The target is a bacterial 4Fe-4S ferredoxin-type domain-containing protein.

Target sequence: MKVTVNKDRCKECGLCIHHCPRKAISKCDVLNANGYYPVQVDDEACIACGMCYITCPDGVFHVSGNIEGEVK

Starting antibody Fv, numbered sequentially along each chain: VH: QVQLVQSGAEVKKPGASVKVSCKASGYTFTNYLMHWVRQAPGQGLEWVGWILPAIGNTFYAQKFRGRVTMTRDTSISTAYMELSRLRSDDTAVYYCARESARPKTSDFDYWGRGTLVTVSS VL: QAVLTQPPSVSGAPGQRVTISCTGSSSNIRVGNPVHWYQQLPGTAPKLLIYGNNERPSGVPDRFSGSKSGTSASLAITGLQAEDEADYYCQSELDDKRSAVFGGGTQLTVL

Structure prediction before any mutation:
């Protein structure tokens, strides 16, 4: 749950789906406010690597720290 | 034809550092996690950590934190692992291995041939 | 570091069936975590043999099969052949979803 999606910003470009190393990202089946099928993230597959944040042109993703990768 | 070509064998003294390279070809280097796994003579496989080449972020096994650094150069599709303050028990074959991008698995589908690092006085 | 438990060695005669177990715990292997198997022939790098508990990559004979139940997995080799003499490792991930963990390895001897 370390990656959150602003679904209303998503325009279905597909870059995050293509680049996700764990294939954790898929399209929802419910339209967002702007008429697009936004993405969703499978929390069980996601490693919070930030790839989706870097590749998204529309500011859809927020990555809250790399909690499981930050051994303190 | 995915290939991972590793640098040649190294002989080091205790206290030195070693940097092993792994050049990838036949796939989009930046889209796959690259793992490092070592094997001491007569021993099993020991996971060291991974790097995501697109971003450069890393995750290391606890045993190696503070001594291992993983980097990459995306312009030549090459991953690196550097291990510092070497001791005799770091003598091992060091492998790079690509994590597959198959949904919901995390298998290592392609491996380099390994790089023997020998640490002796 | 967490380790999956494998028998250190198994043996069988040509044509026989052998199995290799791989046992974790709920803290090592989650029920939903897939188990993968690697074959390492002497002097070579490991090679993916089984992924996702029971899937064979292209080029792996169907006499190799995998299964998983709970926190335990098994590799079965039927019709045992001399070239199957190798070390076999299971691998999965820890609860952090980021750390790989290997079994200790099983040396298969073909008599």
């Amino acid at each position: 749950m370390k990656v959150t999606v602003n679904k209303d910003r998503c325009k279905e470009c597909g870059l995050c789906i293509h680049h996700c190393p764990r294939k954790a990202i898929s399209k929802c089946d419910v339209l967002n406010a702007n008429g697009y099928y936004p993405v969703q993230v499978d929390d069980e597959a996601c490693i919070a690597c930030g790839m989706c944040y870097i590749t998204c042109p529309d500011g859809v993703f927020h990555v809250s720290g790399n909690i499981e990768g930050e051994v303190k | 034809q995915v290939q991972l070509v590793q640098s040649g064998a190294e002989v080091k003294k205790p206290g030195a550092s070693v940097k092993v390279s792994c050049k990838a070809s036949g796939y989009t280097f930046t889209n796959y996690l690259m793992h490092w796994v070592r094997q001491a003579p007569g021993q099993g496989l020991e996971w060291v950590g991974w790097i995501l080449p697109a971003i450069g972020n890393t995750f290391y096994a606890q045993k190696f934190r503070g001594r291992v650094t993983m980097t990459r150069d995306t312009s030549i599709s090459t991953a690196y692992m550097e291990l510092s303050r070497l001791r005799s028990d770091d003598t091992a074959v060091y492998y790079c291995a690509r994590e597959s991008a198959r949904p919901k698995t995390s298998d290592f589908d392609y491996w380099g041939r390994g790089t023997l690092v020998t640490v002796s006085s | 570091q967490a380790v999956l438990t494998q028998p250190p060695s198994v043996s069988g005669a040509p044509g026989q069936r052998v199995t290799i177990s791989c046992t974790g715990s709920s803290s090592n292997i989650r029920v939903g975590n897939p188990v993968h198997w690697y074959q390492q022939l002497p002097g070579t790098a490991p090679k993916l043999l089984i992924y996702g508990n029971n899937e064979r990559p292209s080029g792996v004979p169907d006499r190799f099969s995998g299964s998983k139940s709970g926190t335990s997995a098994s590799l079965a080799i039927t019709g045992l052949q001399a070239e199957d003499e190798a070390d076999y490792y299971c691998q999965s991930e820890l609860d952090d979803k980021r750390s790989a963990v290997f079994g200790g390895g099983t040396q298969l001897t073909v008599l």

All structures and binding outcomes here are computed predictions, not measurements.

Problem: Heavy-chain K104 forms a salt bridge with target D42. Light-chain R98 hydrogen-bonds to the target backbone at I47 and N66 and rests against I47 and E68. What does heavy-chain K104G + light-chain R98P do?

Solution: The design underperforms in silico, so the starting antibody remains the template, the best design so far. No reliable binding pose emerges. Neither glycine nor proline can reproduce the old side-chain bonds, so either change could be responsible.

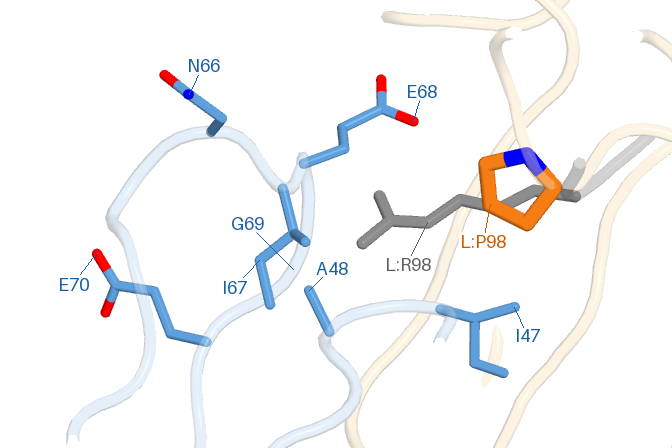
Light-chain R98P near target I47, N66 and E68, with the old side chain gray, the new one orange and target residues blue. Dashes in these pictures mark polar contacts in a single prediction; the text goes by what most predictions agree on, which may be fewer bonds.

Problem: Heavy-chain E99 lies against target R22 in a salt bridge, and heavy-chain P103 touches target K23. How does E99M+P103T fare?

Solution: It is predicted to bind more weakly, and its placement is uncertain. Methionine cannot balance arginine's charge, a plausible cost, although losing proline may also loosen CDR-H3.

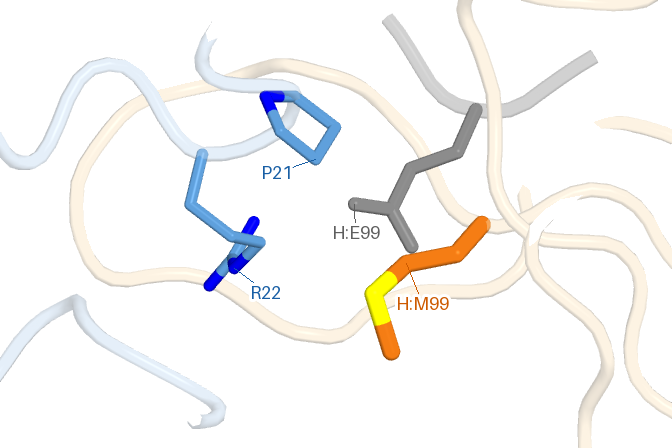
Heavy-chain E99M beside target P21 and R22.

Problem: Heavy-chain A101 grazes target P21 and K23, while light-chain R30 makes a salt bridge with target E44. What follows from heavy-chain A101G + light-chain R30K?

Solution: Predicted binding is about the same, and the template stays. The glycine backbone hydrogen-bonds to target K23 and heavy-chain L52 picks up target M51, but the new lysine finds no lasting partner. Gains and losses may cancel.

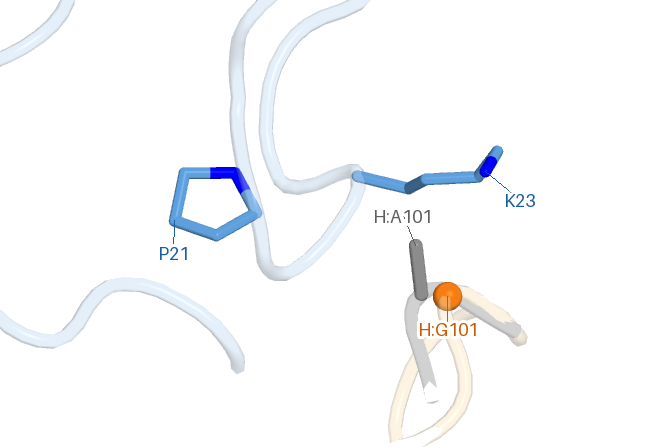
Heavy-chain A101G beside target P21 and K23.

Problem: Heavy-chain N57 hydrogen-bonds to the target backbone at C49, as light-chain R98 does at I47 and N66. What about heavy-chain N57E + light-chain R98P?

Solution: The modelled interface deteriorates sharply, leaving no dependable pose. Neither new side chain can donate a hydrogen bond, which probably weakens the hold on this stretch of target backbone.

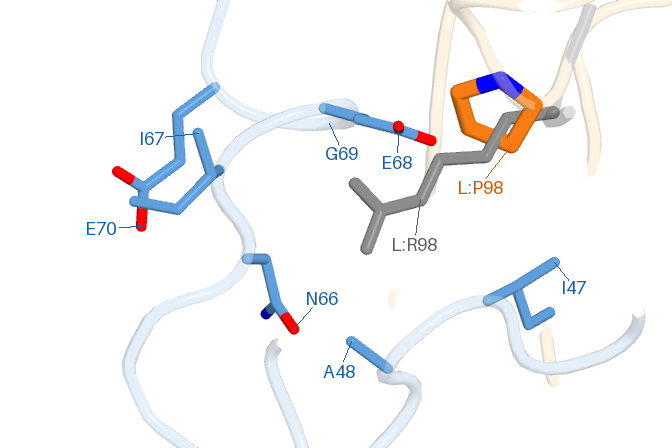
Light-chain R98P, overlaid on the template's pose, near target I47, N66 and E68.

Problem: Heavy-chain S106 only brushes target R22, and light-chain R98 contacts target I47, N66 and E68. What happens with heavy-chain S106P + light-chain R98Y?

Solution: The design roughly ties in silico and is not kept. Proline still brushes R22, and tyrosine lies against target I47 and I67. Heavy-chain N57 gains contact with target G69 and heavy-chain R65 a salt bridge to target E68, while light-chain K97 loses its bridge to target E44. This looks like an even trade.

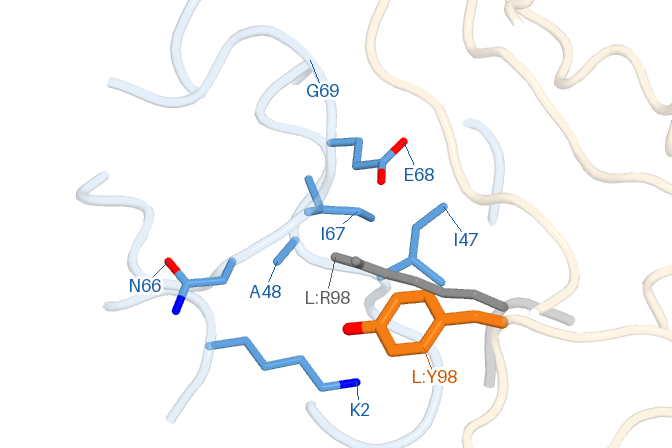
Light-chain R98Y among target I47, N66, I67 and E68.

Problem: Heavy-chain T105 has no stable target contact, whereas light-chain R98 bonds to the target backbone at I47 and N66. How does heavy-chain T105G + light-chain R98Q compare?

Solution: It is predicted to bind more tightly and becomes the template. The glycine backbone hydrogen-bonds to target R22, while light-chain K97 gives up its own bond there. Glutamine keeps the I47 backbone bond and touches target K2 and I47. Heavy-chain L33, W50 and L52 add contacts with target P21, C49 and M51, respectively. Smaller residues may let the antibody settle closer, though neither change is tested alone.

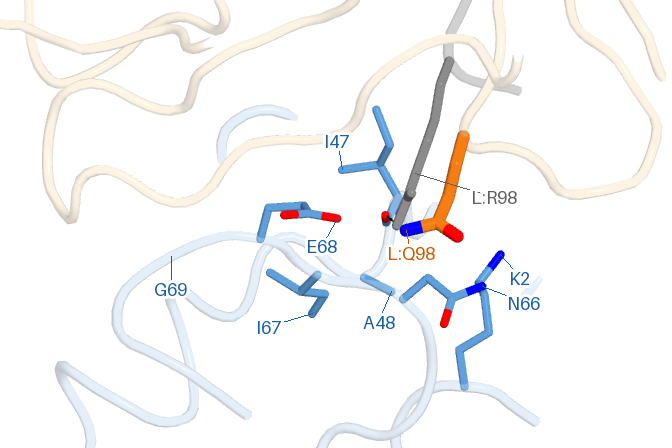
Light-chain R98Q among target K2, I47 and N66.

Problem: Heavy-chain I55 sits against target G50 and the helical residues M51 and I54, and heavy-chain K104 now touches target A45. What is the effect of I55T+K104E?

Solution: This pair underperforms the template in silico, with no trustworthy pose. Threonine offers the helix less nonpolar surface, and glutamate may be repelled by target D42 and E44.

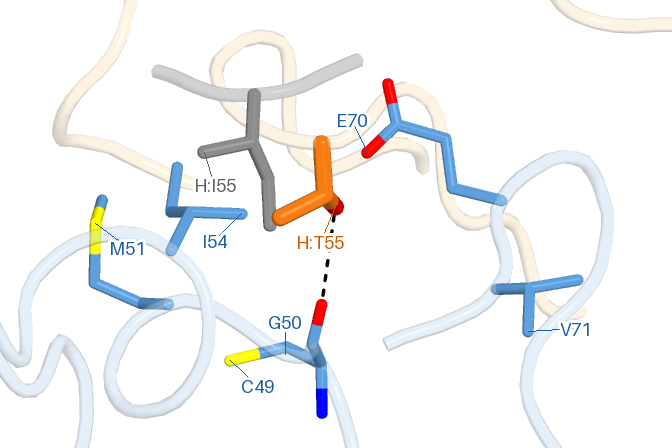
Heavy-chain I55T beside target G50, M51 and I54.

Problem: Heavy-chain A54 touches target M51, and heavy-chain E99 pairs with target R22. What comes of A54L+E99W?

Solution: Predicted binding is far weaker, and the antibody cannot be placed with confidence. Tryptophan removes the charge that complements R22, and either larger side chain could crowd the interface.

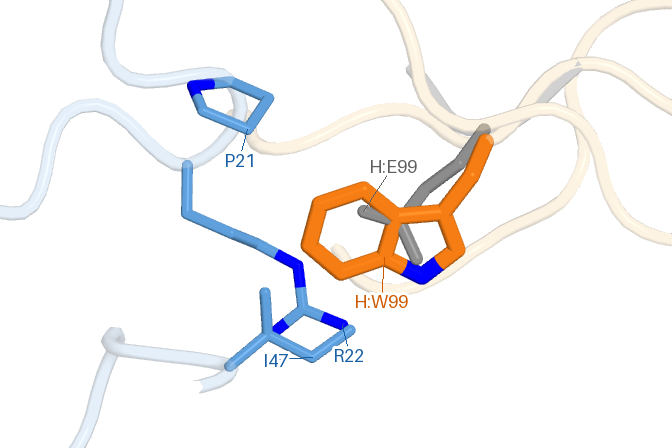
Heavy-chain E99W, overlaid on the template's pose, near target P21, R22 and I47.

Problem: Heavy-chain N31 skims target H19 and P21, and heavy-chain K104 rests on target A45. Where does N31G+K104G lead?

Solution: The modelled interface improves greatly, making this the template. Heavy-chain G31 just grazes P21, while G104 forms a backbone-to-backbone hydrogen bond with target R22. Glycine's flexibility plausibly lets CDR-H3 fit the target loop, although N31G may contribute too. K104G also appeared in the first design, where the accompanying proline or the different template may have masked a benefit.

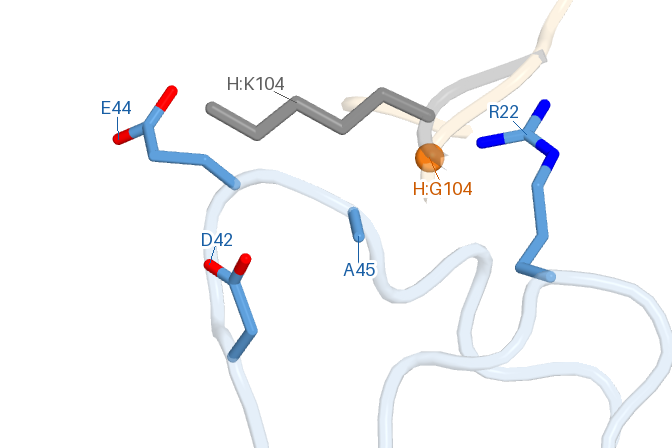
Heavy-chain K104G near target R22, D42, E44 and A45.

Problem: Heavy-chain L52 nestles among target P21, C49 and M51, and heavy-chain E99 holds its salt bridge to target R22. How does L52M+E99Y perform?

Solution: It underperforms badly in silico and yields no reliable pose. All three designs that remove this glutamate have lost ground, which points to the salt bridge, though each carries a second change.

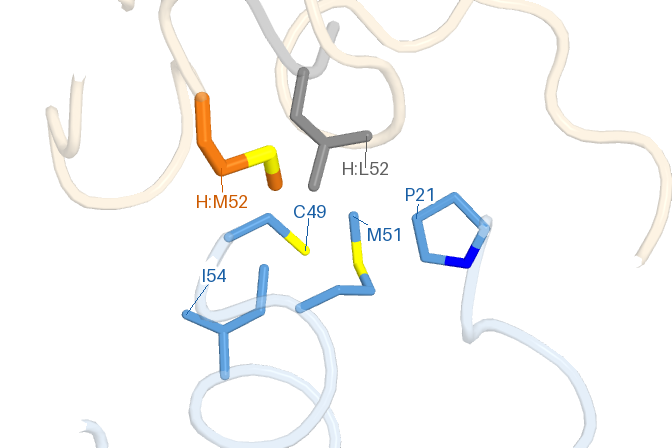
Heavy-chain L52M among target P21, C49, M51 and I54.

Problem: The backbone of heavy-chain A101 now hydrogen-bonds to target K23, and light-chain E93 forms a salt bridge with target R22. What does heavy-chain A101G + light-chain E93N bring?

Solution: Predicted binding hardly moves, and the template is retained. Glycine keeps the K23 bond, while asparagine has no steady contact. Either this salt bridge matters little or glycine offsets its loss.

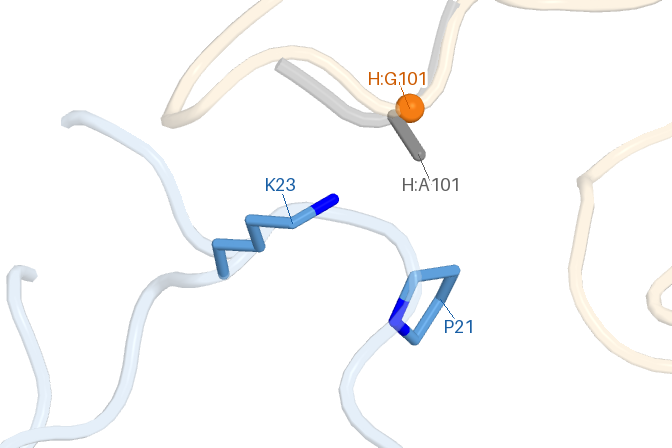
Heavy-chain A101G next to target P21 and K23.

Problem: Heavy-chain L33 lies against target P21 and I47, and heavy-chain A101 bonds through its backbone to target K23. What about L33I+A101G?

Solution: This design outperforms the template in silico and replaces it. Both new residues keep the same partners, so the contacts do not explain the gain. Isoleucine's branching may fit better, or glycine may ease strain in the loop.

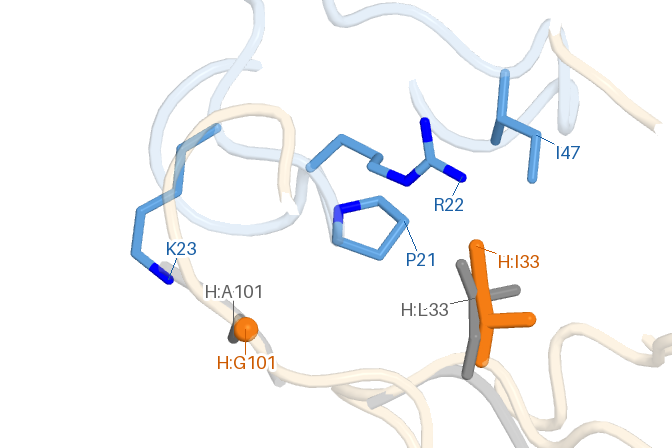
Heavy-chain L33I+A101G with target P21, R22, K23 and I47.

Problem: Light-chain E93 pairs with target R22, while light-chain Q98 touches target K2 and I47 and bonds to the I47 backbone. What results from E93N+Q98R?

Solution: The antibody is predicted to bind more weakly. Arginine bonds to the target backbone at I47, A48 and S64 and touches I47, A48 and I67, but asparagine loses the R22 bridge. Heavy-chain R65 also loses its bridge to target E68, and light-chain K97 its contact with target E44. The added hydrogen bonds apparently do not cover these losses.

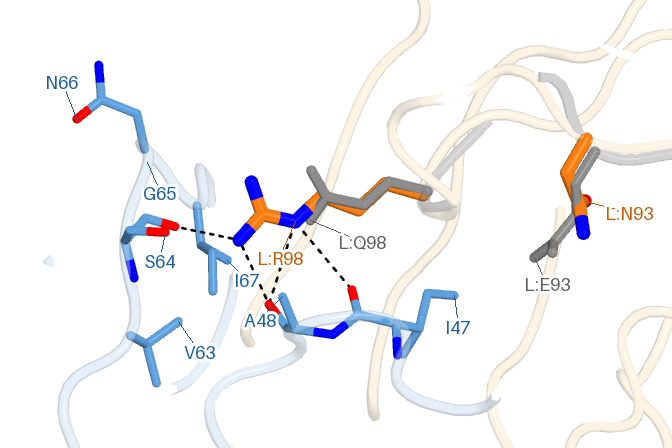
Light-chain E93N+Q98R with target I47, A48, S64 and I67.

Problem: Heavy-chain L52 contacts target P21, C49 and M51, and heavy-chain G104 bonds to the backbone of target R22. How does L52F+G104E turn out?

Solution: The modelled interface deteriorates severely. Phenylalanine keeps leucine's partners, but glutamate makes no stable contact. Heavy-chain G105 also loses its R22 bond, and heavy-chain I55 its contact with target G50. Glutamate probably disturbs the glycine-rich loop, and the bulky ring may displace CDR-H2.

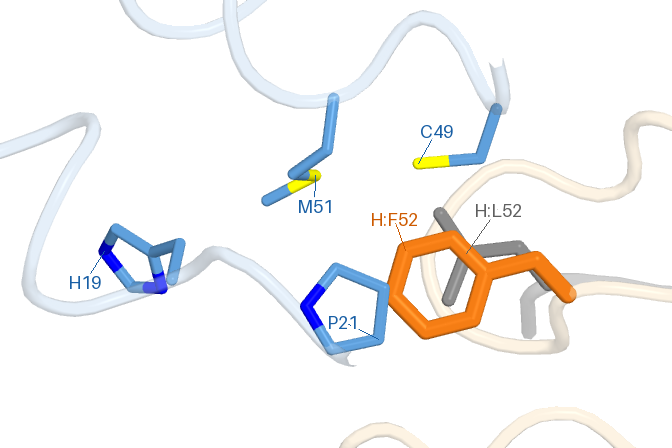
Heavy-chain L52F among target H19, P21, C49 and M51.

Problem: Heavy-chain W50 covers target I47 and C49, and heavy-chain F59 leans on target N66. What does W50I+F59N do?

Solution: It is predicted to bind much more weakly, and its pose is unresolved. Removing two aromatic rings likely strips away packing surface, though their separate roles cannot be told apart.

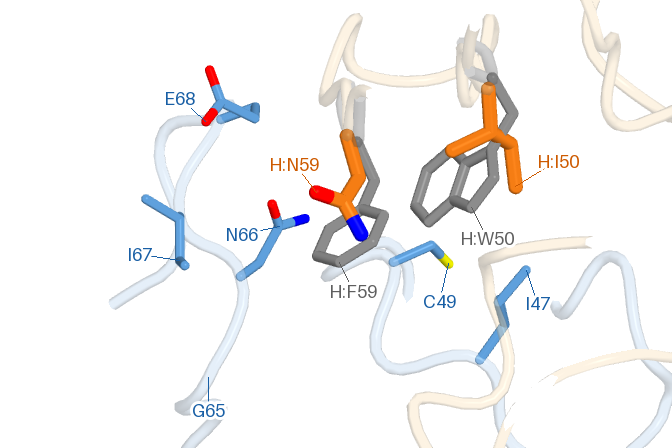
Heavy-chain W50I+F59N, overlaid on the template's pose, near target I47, C49 and N66.

Problem: Heavy-chain G101 bonds through its backbone to target K23, and light-chain Q98 engages target K2 and I47. What happens with heavy-chain G101A + light-chain Q98R?

Solution: The design underperforms by a wide margin in silico. Alanine keeps the K23 bond. Arginine touches target I47 and I67 but lacks glutamine's backbone bond and K2 contact, and light-chain K97 parts from target E44. Both returns to arginine lose ground, suggesting that glutamine suits this template better, although alanine may share the blame.

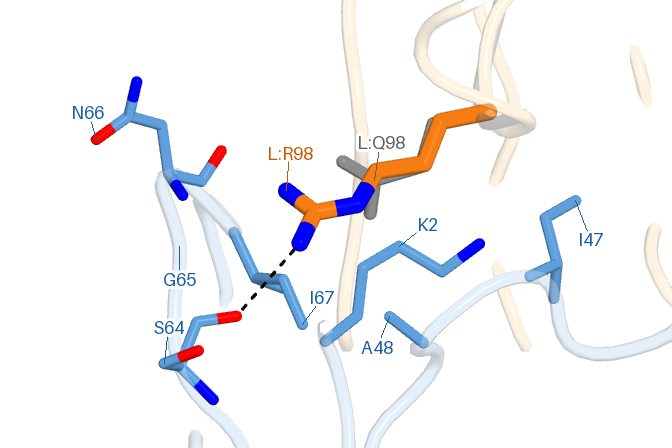
Light-chain Q98R near target K2, I47 and I67.

The best design overall carries heavy-chain N31G+L33I+A101G+K104G+T105G and light-chain R98Q. It is predicted to bind far more tightly than the starting antibody, with a confidently modelled interface.

Its sequence: VH: QVQLVQSGAEVKKPGASVKVSCKASGYTFTGYIMHWVRQAPGQGLEWVGWILPAIGNTFYAQKFRGRVTMTRDTSISTAYMELSRLRSDDTAVYYCARESGRPGGSDFDYWGRGTLVTVSS VL: QAVLTQPPSVSGAPGQRVTISCTGSSSNIRVGNPVHWYQQLPGTAPKLLIYGNNERPSGVPDRFSGSKSGTSASLAITGLQAEDEADYYCQSELDDKQSAVFGGGTQLTVL

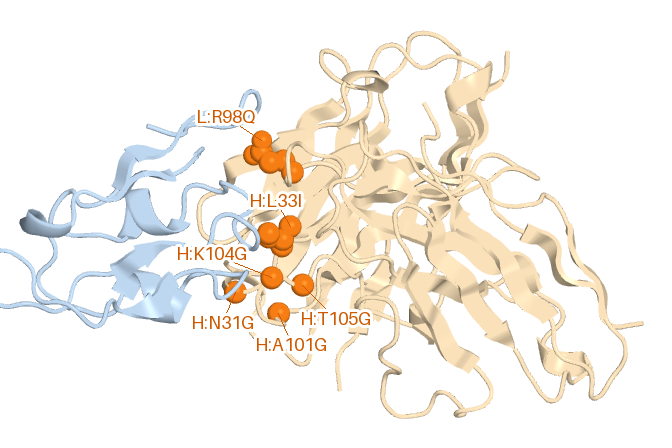
The whole final complex, with the target pale blue, the antibody pale orange and side chains that differ from the start as orange spheres.

What does this target want from a binder? Since the changes come in pairs, preferences at single positions are inferences. Around target R22 and K23, the predictions favor a complementary charge and a close-fitting backbone. Heavy-chain E99 supplies the charge, backed by the less clearly needed light-chain E93. Glycines at heavy-chain 101, 104 and 105 supply backbone hydrogen bonds.

Over target P21, I47, C49, M51 and I54, they favor nonpolar cover from heavy-chain I33, W50, L52, A54 and I55, with aromatic F59 against target N66. At light-chain 98, they favor glutamine, which can donate a hydrogen bond to the target I47 backbone. Light-chain R30 and heavy-chain R65 add salt bridges to target E44 and E68, respectively.

The predictions argue against uncharged replacements for heavy-chain E99, glutamate at heavy-chain 104, proline at light-chain 98 and removing the heavy-chain W50 and F59 rings together. Where CDR-H3 meets this target, they favor small residues that let the backbone make the contact.